Student: The target is a ribosomal-protein-alanine N-acetyltransferase from a Deltaproteobacteria bacterium. Its sequence is: MAEMDREIGKIVQLRQFQLNDLEQVLMIERQSFRTPWSREMFLKELELDFAYNRVAELKNDKGIAGYIFCWLVLTEATVLSLAVREDLRRQGLALYILETAFDDFKHKGIKEVWLEVRQTNVPARALYTRLGFEQVGIRPKYYYDSNEDAIVMRKALE

The starting minibinder, 87 residues long, is: MEELKEILKELIEDGKENIGDKESFASKFEELFEETPDDPEKYKLVAEGFIEFLQALSKKNNPEFMAVLIRNNRPNIRKIKKYRFQQ

Structure prediction before any mutation:
């Protein structure tokens, strides 16, 4: 495990998303995305049998630093939403969240992980490439807010 | 908007009764997503209907149908937002 990952694990823990987290998750979502998920969409995730929903909770004050929402079906995980609180970015939280989730996925029999990212989101694409994701497709003009292409990426889990 | 709601309701009920084939249903959702590219409210409605359908299939223990739907609509339903890293 990288030295940065060990330091992050001392200040956050990844745990199940709960109803009481909703307001903080919505705040982060609105800071992170031009077309955020609705309150109802996040609430729906609590009901889904196939949902894998985690928040990164700060150990010191129990604030929510970030989250990941996925669907797990058969041997595939689809990452639907991943965000880190704006004031806590560039500290390895996204890497920590993803690596922790991948370990969980392996224990759940998941063999591959899928996600999409804006073509212009160079930092996220670089992170995903470092984590073993490969580009496998492009969706032209996928993001209706900007007509920007989506890069489809896939990671094989060993 | 009301027309879209009725279309989604009918599609979900047909799918619960296994009327038609999996690929046909996946294609119908793809068409609905493609018809809403500049309308966030319609896009959200289609996404919510898709989620309801997946949950119904999950309760009926039909993960193969769910996988077909997800694979064929993966880019349309995933809300993986731009991830902000400060340099």
């Amino acid at each position: 495990m990288a030295e940065m990952d060990r330091e992050i694990g001392k200040i956050v823990q990844l745990r199940q998303f709960q109803l009481n987290d909703l307001e903080q998750v919505l705040m982060i979502e609105r800071q992170s995305f031009r077309t955020p998920w609705s309150r109802e969409m996040f609430l729906k995730e609590l009901e889904l049998d196939f949902a894998y929903n985690r928040v990164a909770e700060l150990k010191n004050d129990k604030g929510i630093a970030g989250y990941i929402f996925c669907w797990l079906v058969l041997t595939e995980a689809t990452v639907l939403s991943l965000a880190v609180r704006e004031d806590l970015r560039r500290q390895g939280l996204a890497l920590y969240i993803l690596e922790t989730a991948f370990d969980d996925f392996k224990h759940k029999g998941i063999k591959e992980v899928w996600l999409e990212v804006r073509q212009t989101n160079v930092p996220a694409r670089a992170l995903y490439t470092r984590l073993g994701f490969e580009q496998v497709g492009i969706r032209p003009k996928y993001y209706y807010d900007s007509n920007e292409d989506a890069i489809v990426m896939r990671k094989a889990l060993e | 908007m009301e027309e879209l709601k009725e279309i989604l309701k009918e599609l979900i009920e047909d799918g619960k009764e296994n009327i038609g084939d999996k690929e046909s249903f996946a294609s119908k959702f793809e068409e609905l997503f493609e018809e809403t590219p500049d309308d966030p409210e319609k896009y959200k409605l289609v996404a919510e209907g898709f989620i309801e359908f997946l949950q119904a299939l999950s309760k009926k223990n039909n993960p193969e149908f769910m996988a077909v739907l997800i694979r064929n609509n993966r880019p349309n339903i995933r809300k993986i937002k731009k991830y902000r890293f400060q340099q």

Where does it sit?

Tutor: Its third and fourth helices cover a hydrophobic patch of target F50, W71, V73 and L74, and reach target E76, E116 and Y142. All structures here are computer models, and every effect on binding is predicted from them, not measured.

Student: What does mutating the binder with D38Y+P40V+E52Y+M66I do?

Tutor: The modelled interface deteriorates sharply, and the mutant cannot be placed reliably. Branched isoleucine may fit target F50 and V73 less well than flexible M66, but any of the mutations could be responsible.

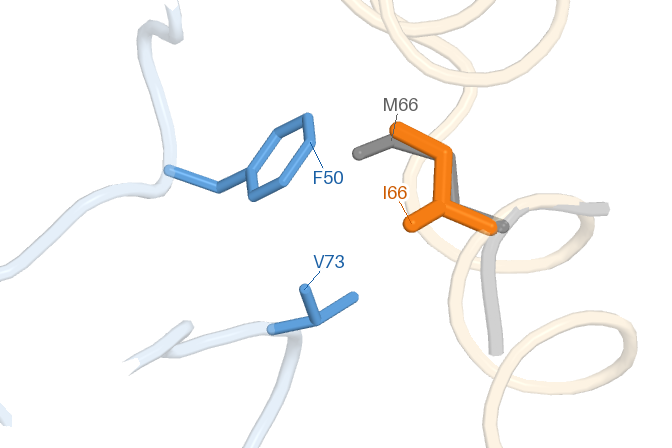
M66I beside target F50 and V73, with the old side chain gray, the new one orange and target residues blue. Throughout, dashed lines are the polar contacts of just the one model drawn; the discussion ignores those that don't recur across predictions.

Student: And D38F+E48D+R78V+R84T?

Tutor: It is predicted to be tolerated, without gain, so the start remains the running best. Binder R78 loses its salt bridge to target E116, perhaps offset as E48D eases repulsion from target E40.

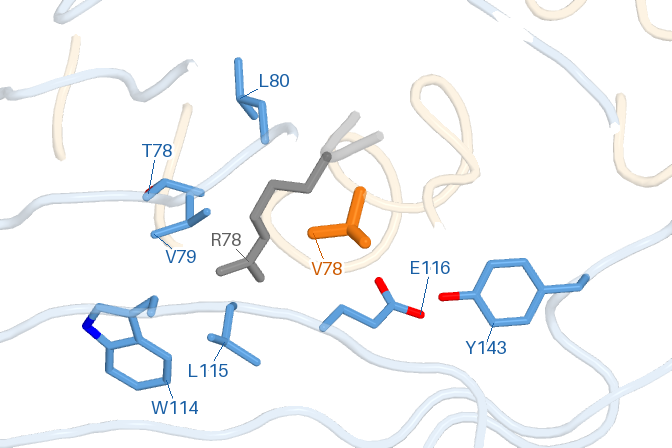
R78V near target L80, W114 and E116.

Student: What about P75G+K82Q+F85Q?

Tutor: The modelled interface improves, making this the running best. K82Q removes a positive charge near target R118. The binder shifts, G75 trades proline's packing for a backbone hydrogen bond to target E116, and Q85 meets target P123. Less repulsion and a freer backbone may both help.

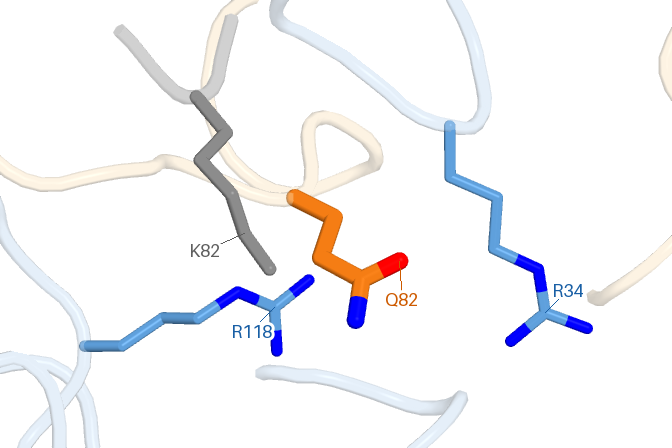
K82Q near target R34 and R118, with the old binder overlaid on the new pose.

Student: Suppose we add E52D+K79R+Y83S.

Tutor: It ties in silico and is not kept. Binder D52 gains a salt bridge to target K44, while R79 holds target Y142 but loses lysine's packing against target Y143.

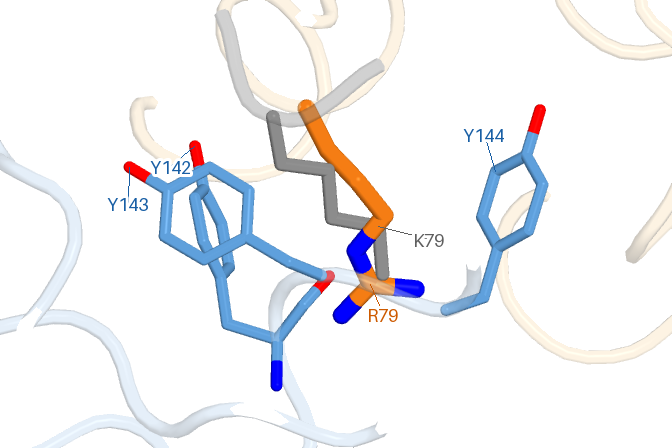
K79R beside target Y142, Y143 and Y144.

Student: How does R78G+K79R+Y83S+Q87P fare?

Tutor: The modelled interface holds level, so the running best stands. Binder position 78 swaps hydrogen bonds to target V79 and E116 for one to target Y142, and binder K81 loses a salt bridge.

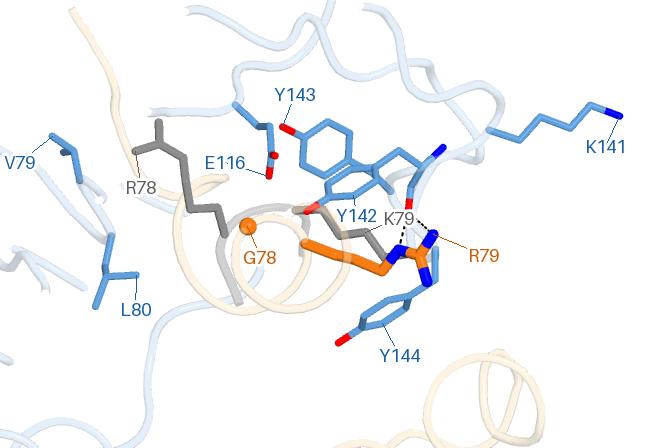
K79R and R78G near target V79, E116 and Y142.

Student: And G75L+R78I+Q82V+Q87I?

Tutor: This mutant underperforms in silico. Binder L75 and V82 add packing, but I78 cannot reproduce arginine's hydrogen bonds, and binder R74 lets go of target T78. The polar losses may outweigh the hydrophobic gains.

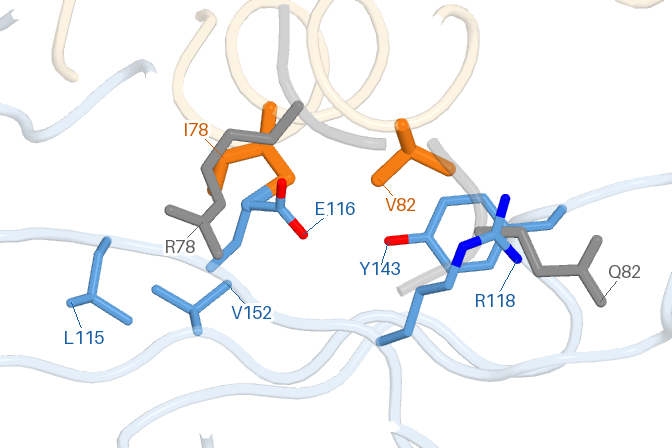
R78I and Q82V near target E116, R118 and Y143, with the old binder overlaid on the new pose.

Student: What happens with Q55H+S58D+R74E?

Tutor: It is predicted to be severely damaging, leaving no dependable placement. The original residues hydrogen-bond to target K44, D49 and T78 respectively. The new acids would lie near target D49 and E76, so repulsion is plausible.

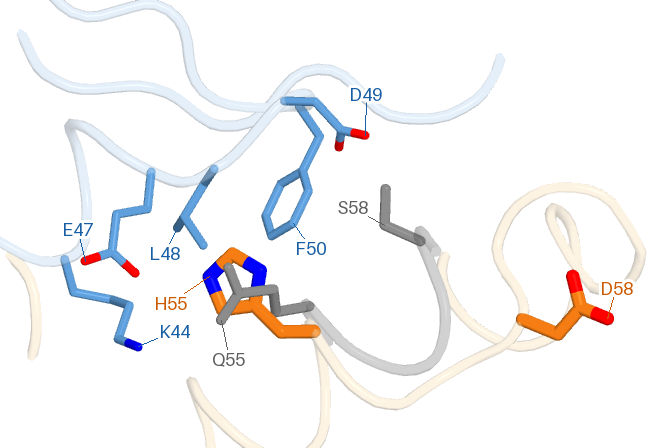
Q55H and S58D, overlaid on the earlier pose, near target K44, D49 and F50.

Student: And with E34S+R78G+K79R+Q86S?

Tutor: That is predicted to stabilize the complex and becomes the running best. The contacts do not explain why: G78 and R79 shed hydrogen bonds, S86 only grazes the target, and S34 has no lasting partner.

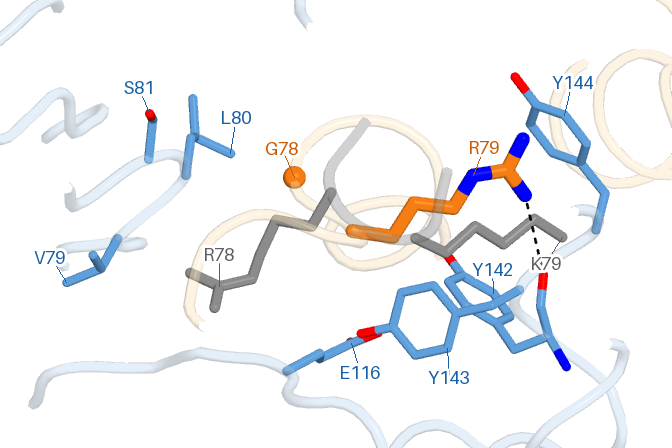
K79R and R78G near target L80, E116 and Y144.

Student: What does P63M+G75Y+Y83F+Q85Y do?

Tutor: The modelled interface deteriorates. Binder position 63 moves from target L74 to V73, and Y75 lacks glycine's hydrogen bond to target E116. The new rings all find partners, but their bulk may force a poorer pose.

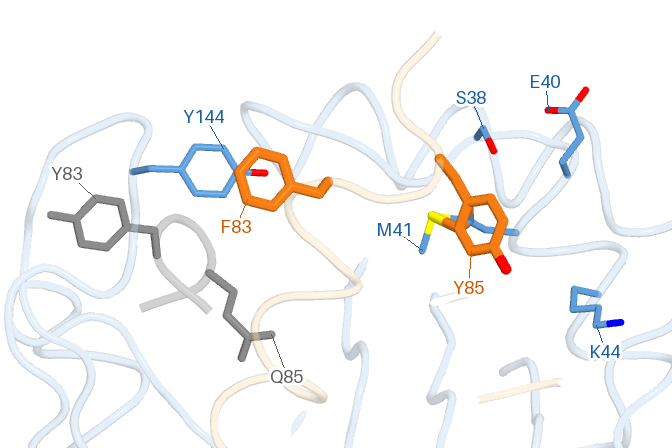
Y83F and Q85Y near target M41 and Y144, with the old binder overlaid on the new pose.

Student: How about P63N+E64Q+I70F+Q82L?

Tutor: It underperforms badly in silico, and its position is uncertain. Binder P63 and E64 normally rest against target L74, and binder I70 against target W71 and V73. Phenylalanine might crowd that patch, though its effect is not isolated.

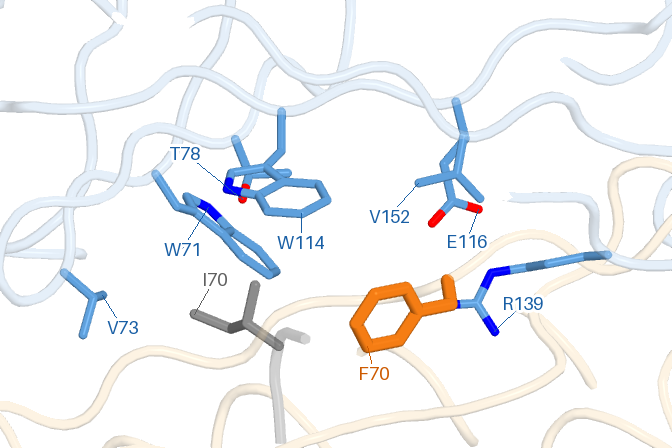
I70F, overlaid on the earlier pose, near target W71, V73 and W114.

Student: And E48Q+I80F+Y83F+R84M?

Tutor: These are predicted to be tolerated, but are not carried forward. Binder F80 reaches target W71, and M84 moves from target S32 to S38 and M41. Binder F50 leaves target W71, possibly cancelling the gains.

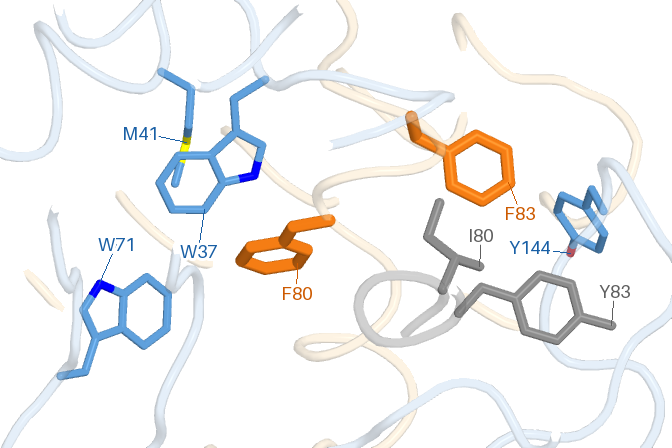
I80F and Y83F near target W71 and Y144, with the old binder overlaid on the new pose.

Student: What comes of D38E+N73S+I80M+Q87Y?

Tutor: It is predicted to destabilize the complex. Binder M80 finds target M41, but position 87 leaves target R90. Binder Q55 and S58 also lose hydrogen bonds as the pose changes, which may be the cost.

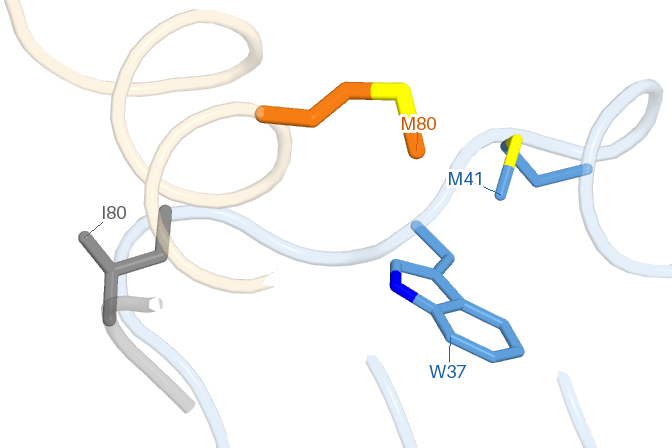
I80M near target W37 and M41, with the old binder overlaid on the new pose.

Student: And F50N+P63A+E64K+R71S?

Tutor: The modelled interface deteriorates greatly, with no trustworthy arrangement. The replaced side chains cover target W71 and L74 and form a salt bridge to target E76, so both packing and charge pairing probably suffer.

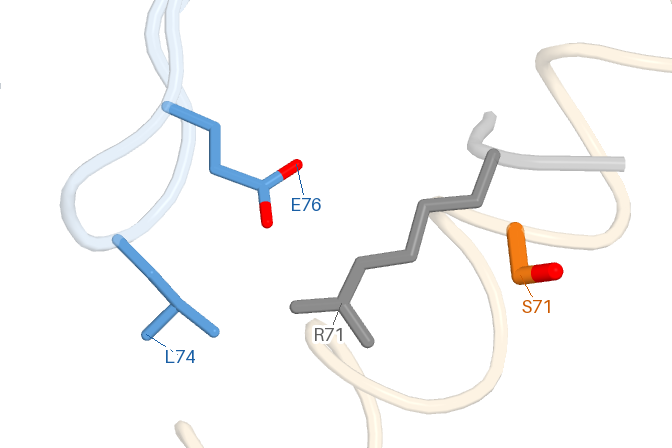
R71S beside target L74 and E76.

Student: What about A67E+R71M+I77L+I80K?

Tutor: This is predicted to be highly damaging. Binder E67 puts a negative charge near target E76 just as R71M removes a salt bridge to it, plausibly turning attraction into repulsion. Binder L77 still touches target W71.

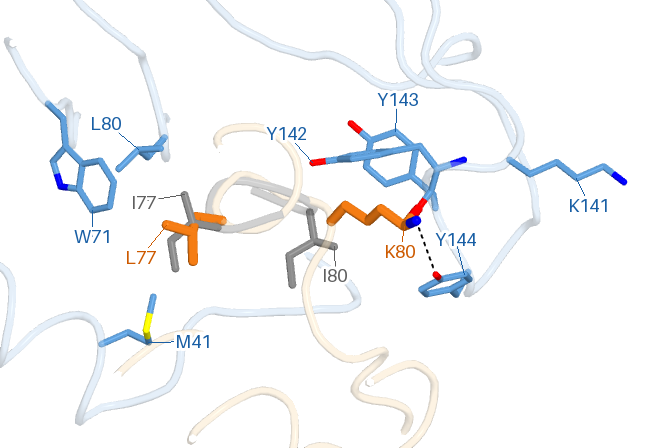
I80K and I77L near target W71 and Y142, with the old binder overlaid on the new pose.

Student: How does I80Y+Y83S+Q87N do?

Tutor: It outperforms in silico and becomes the running best. Binder Y80 settles against target M41, where isoleucine made only glancing contacts elsewhere. Position 83 leaves target N121 to hydrogen-bond with target Y142 and Y143, and the binder's tail pairs with the backbone of target L80 and L82. Y83S also appears in neutral mutants, so any benefit seems to depend on context.

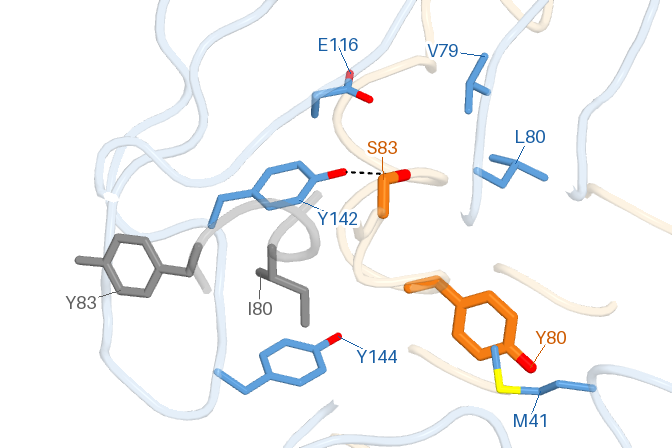
Y83S and I80Y near target M41, L80 and Y142, with the old binder overlaid on the new pose.

Student: Suppose we add Q55L+G75P+R84T+S86R.

Tutor: That is predicted to destabilize the complex strongly. Binder L55 loses hydrogen bonds to target E47 and D49, and T84 loses the salt bridge to target E29. Positions 84 and 86 also give up their backbone pairing, suggesting an unfastened tail.

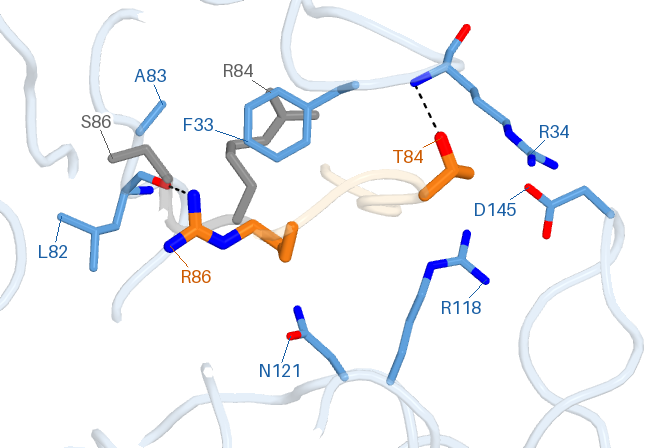
R84T and S86R near target F33, L82 and D145, with the old binder overlaid on the new pose.

Student: And M66Y+I70A+K81Y?

Tutor: In silico it underperforms by a wide margin. Binder Y81 touches more residues but replaces a salt bridge to target E45 with a hydrogen bond. Y66 loses target F50, and A70 offers target V73 less surface. Each could contribute.

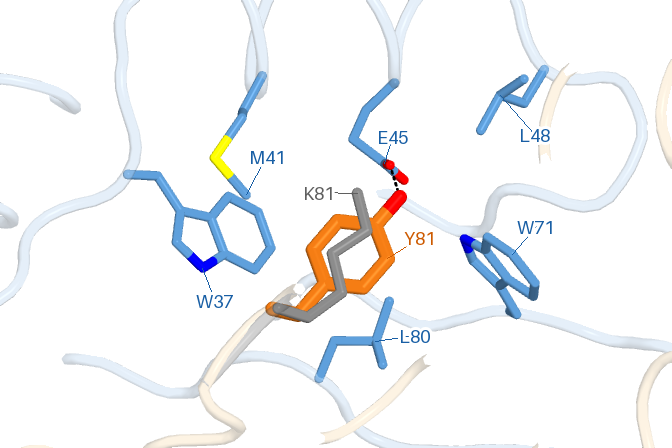
K81Y among target W37, M41, E45 and W71.

Student: What does E64S+M66H+K81S+S83F do?

Tutor: The modelled interface deteriorates steeply. Binder S81 seems too short to reach target W37, E45 and W71, F83 forfeits serine's hydrogen bonds, and H66 loses target V73.

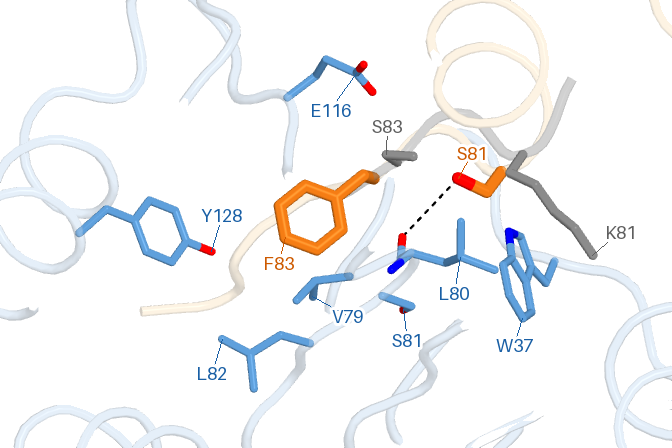
S83F and K81S near target W37, L80 and Y128.

Student: Which design is best overall?

Tutor: The one carrying P75G+K82Q+F85Q, E34S+R78G+K79R+Q86S and I80Y+Y83S+Q87N. It far outperforms the start in silico, with a confidently modelled interface. Its sequence is: MEELKEILKELIEDGKENIGDKESFASKFEELFSETPDDPEKYKLVAEGFIEFLQALSKKNNPEFMAVLIRNNRGNIGRYKQSRQSN

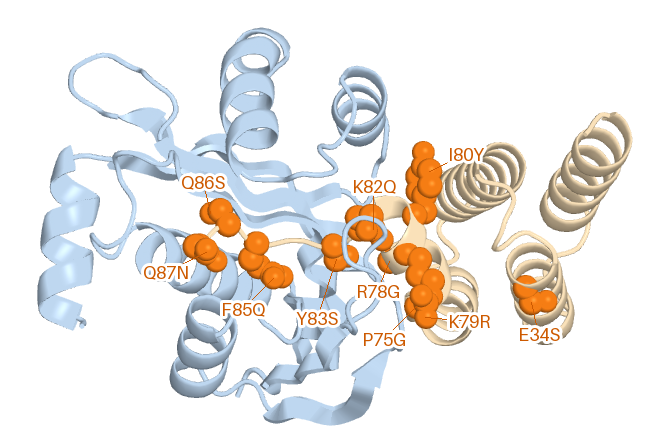
The final complex, with the target pale blue, the binder pale orange and the changed side chains as orange spheres.

Student: So what does this target want from a binder?

Tutor: The predictions favor hydrophobic binder residues I51, L54, P63, M66, A67, I70 and I77 over the patch around target W71. They favor positive charges facing acids: binder R71 and R74 at target E76, K81 at target E45, and R84 at target E29. Binder Q55 supplies hydrogen bonds, and Y80 covers target M41. Glycines at 75 and 78 may let a polar tail, including Q82, S83, Q85 and S86, settle along the target's strand and tyrosine loop.

Because the mutations come in groups, these assignments are inferences. Still, the models argue against acids near target D49 or E76, bulk at binder position 75, reshaping positions 66 and 70, and trading salt bridges or hydrogen bonds for extra packing.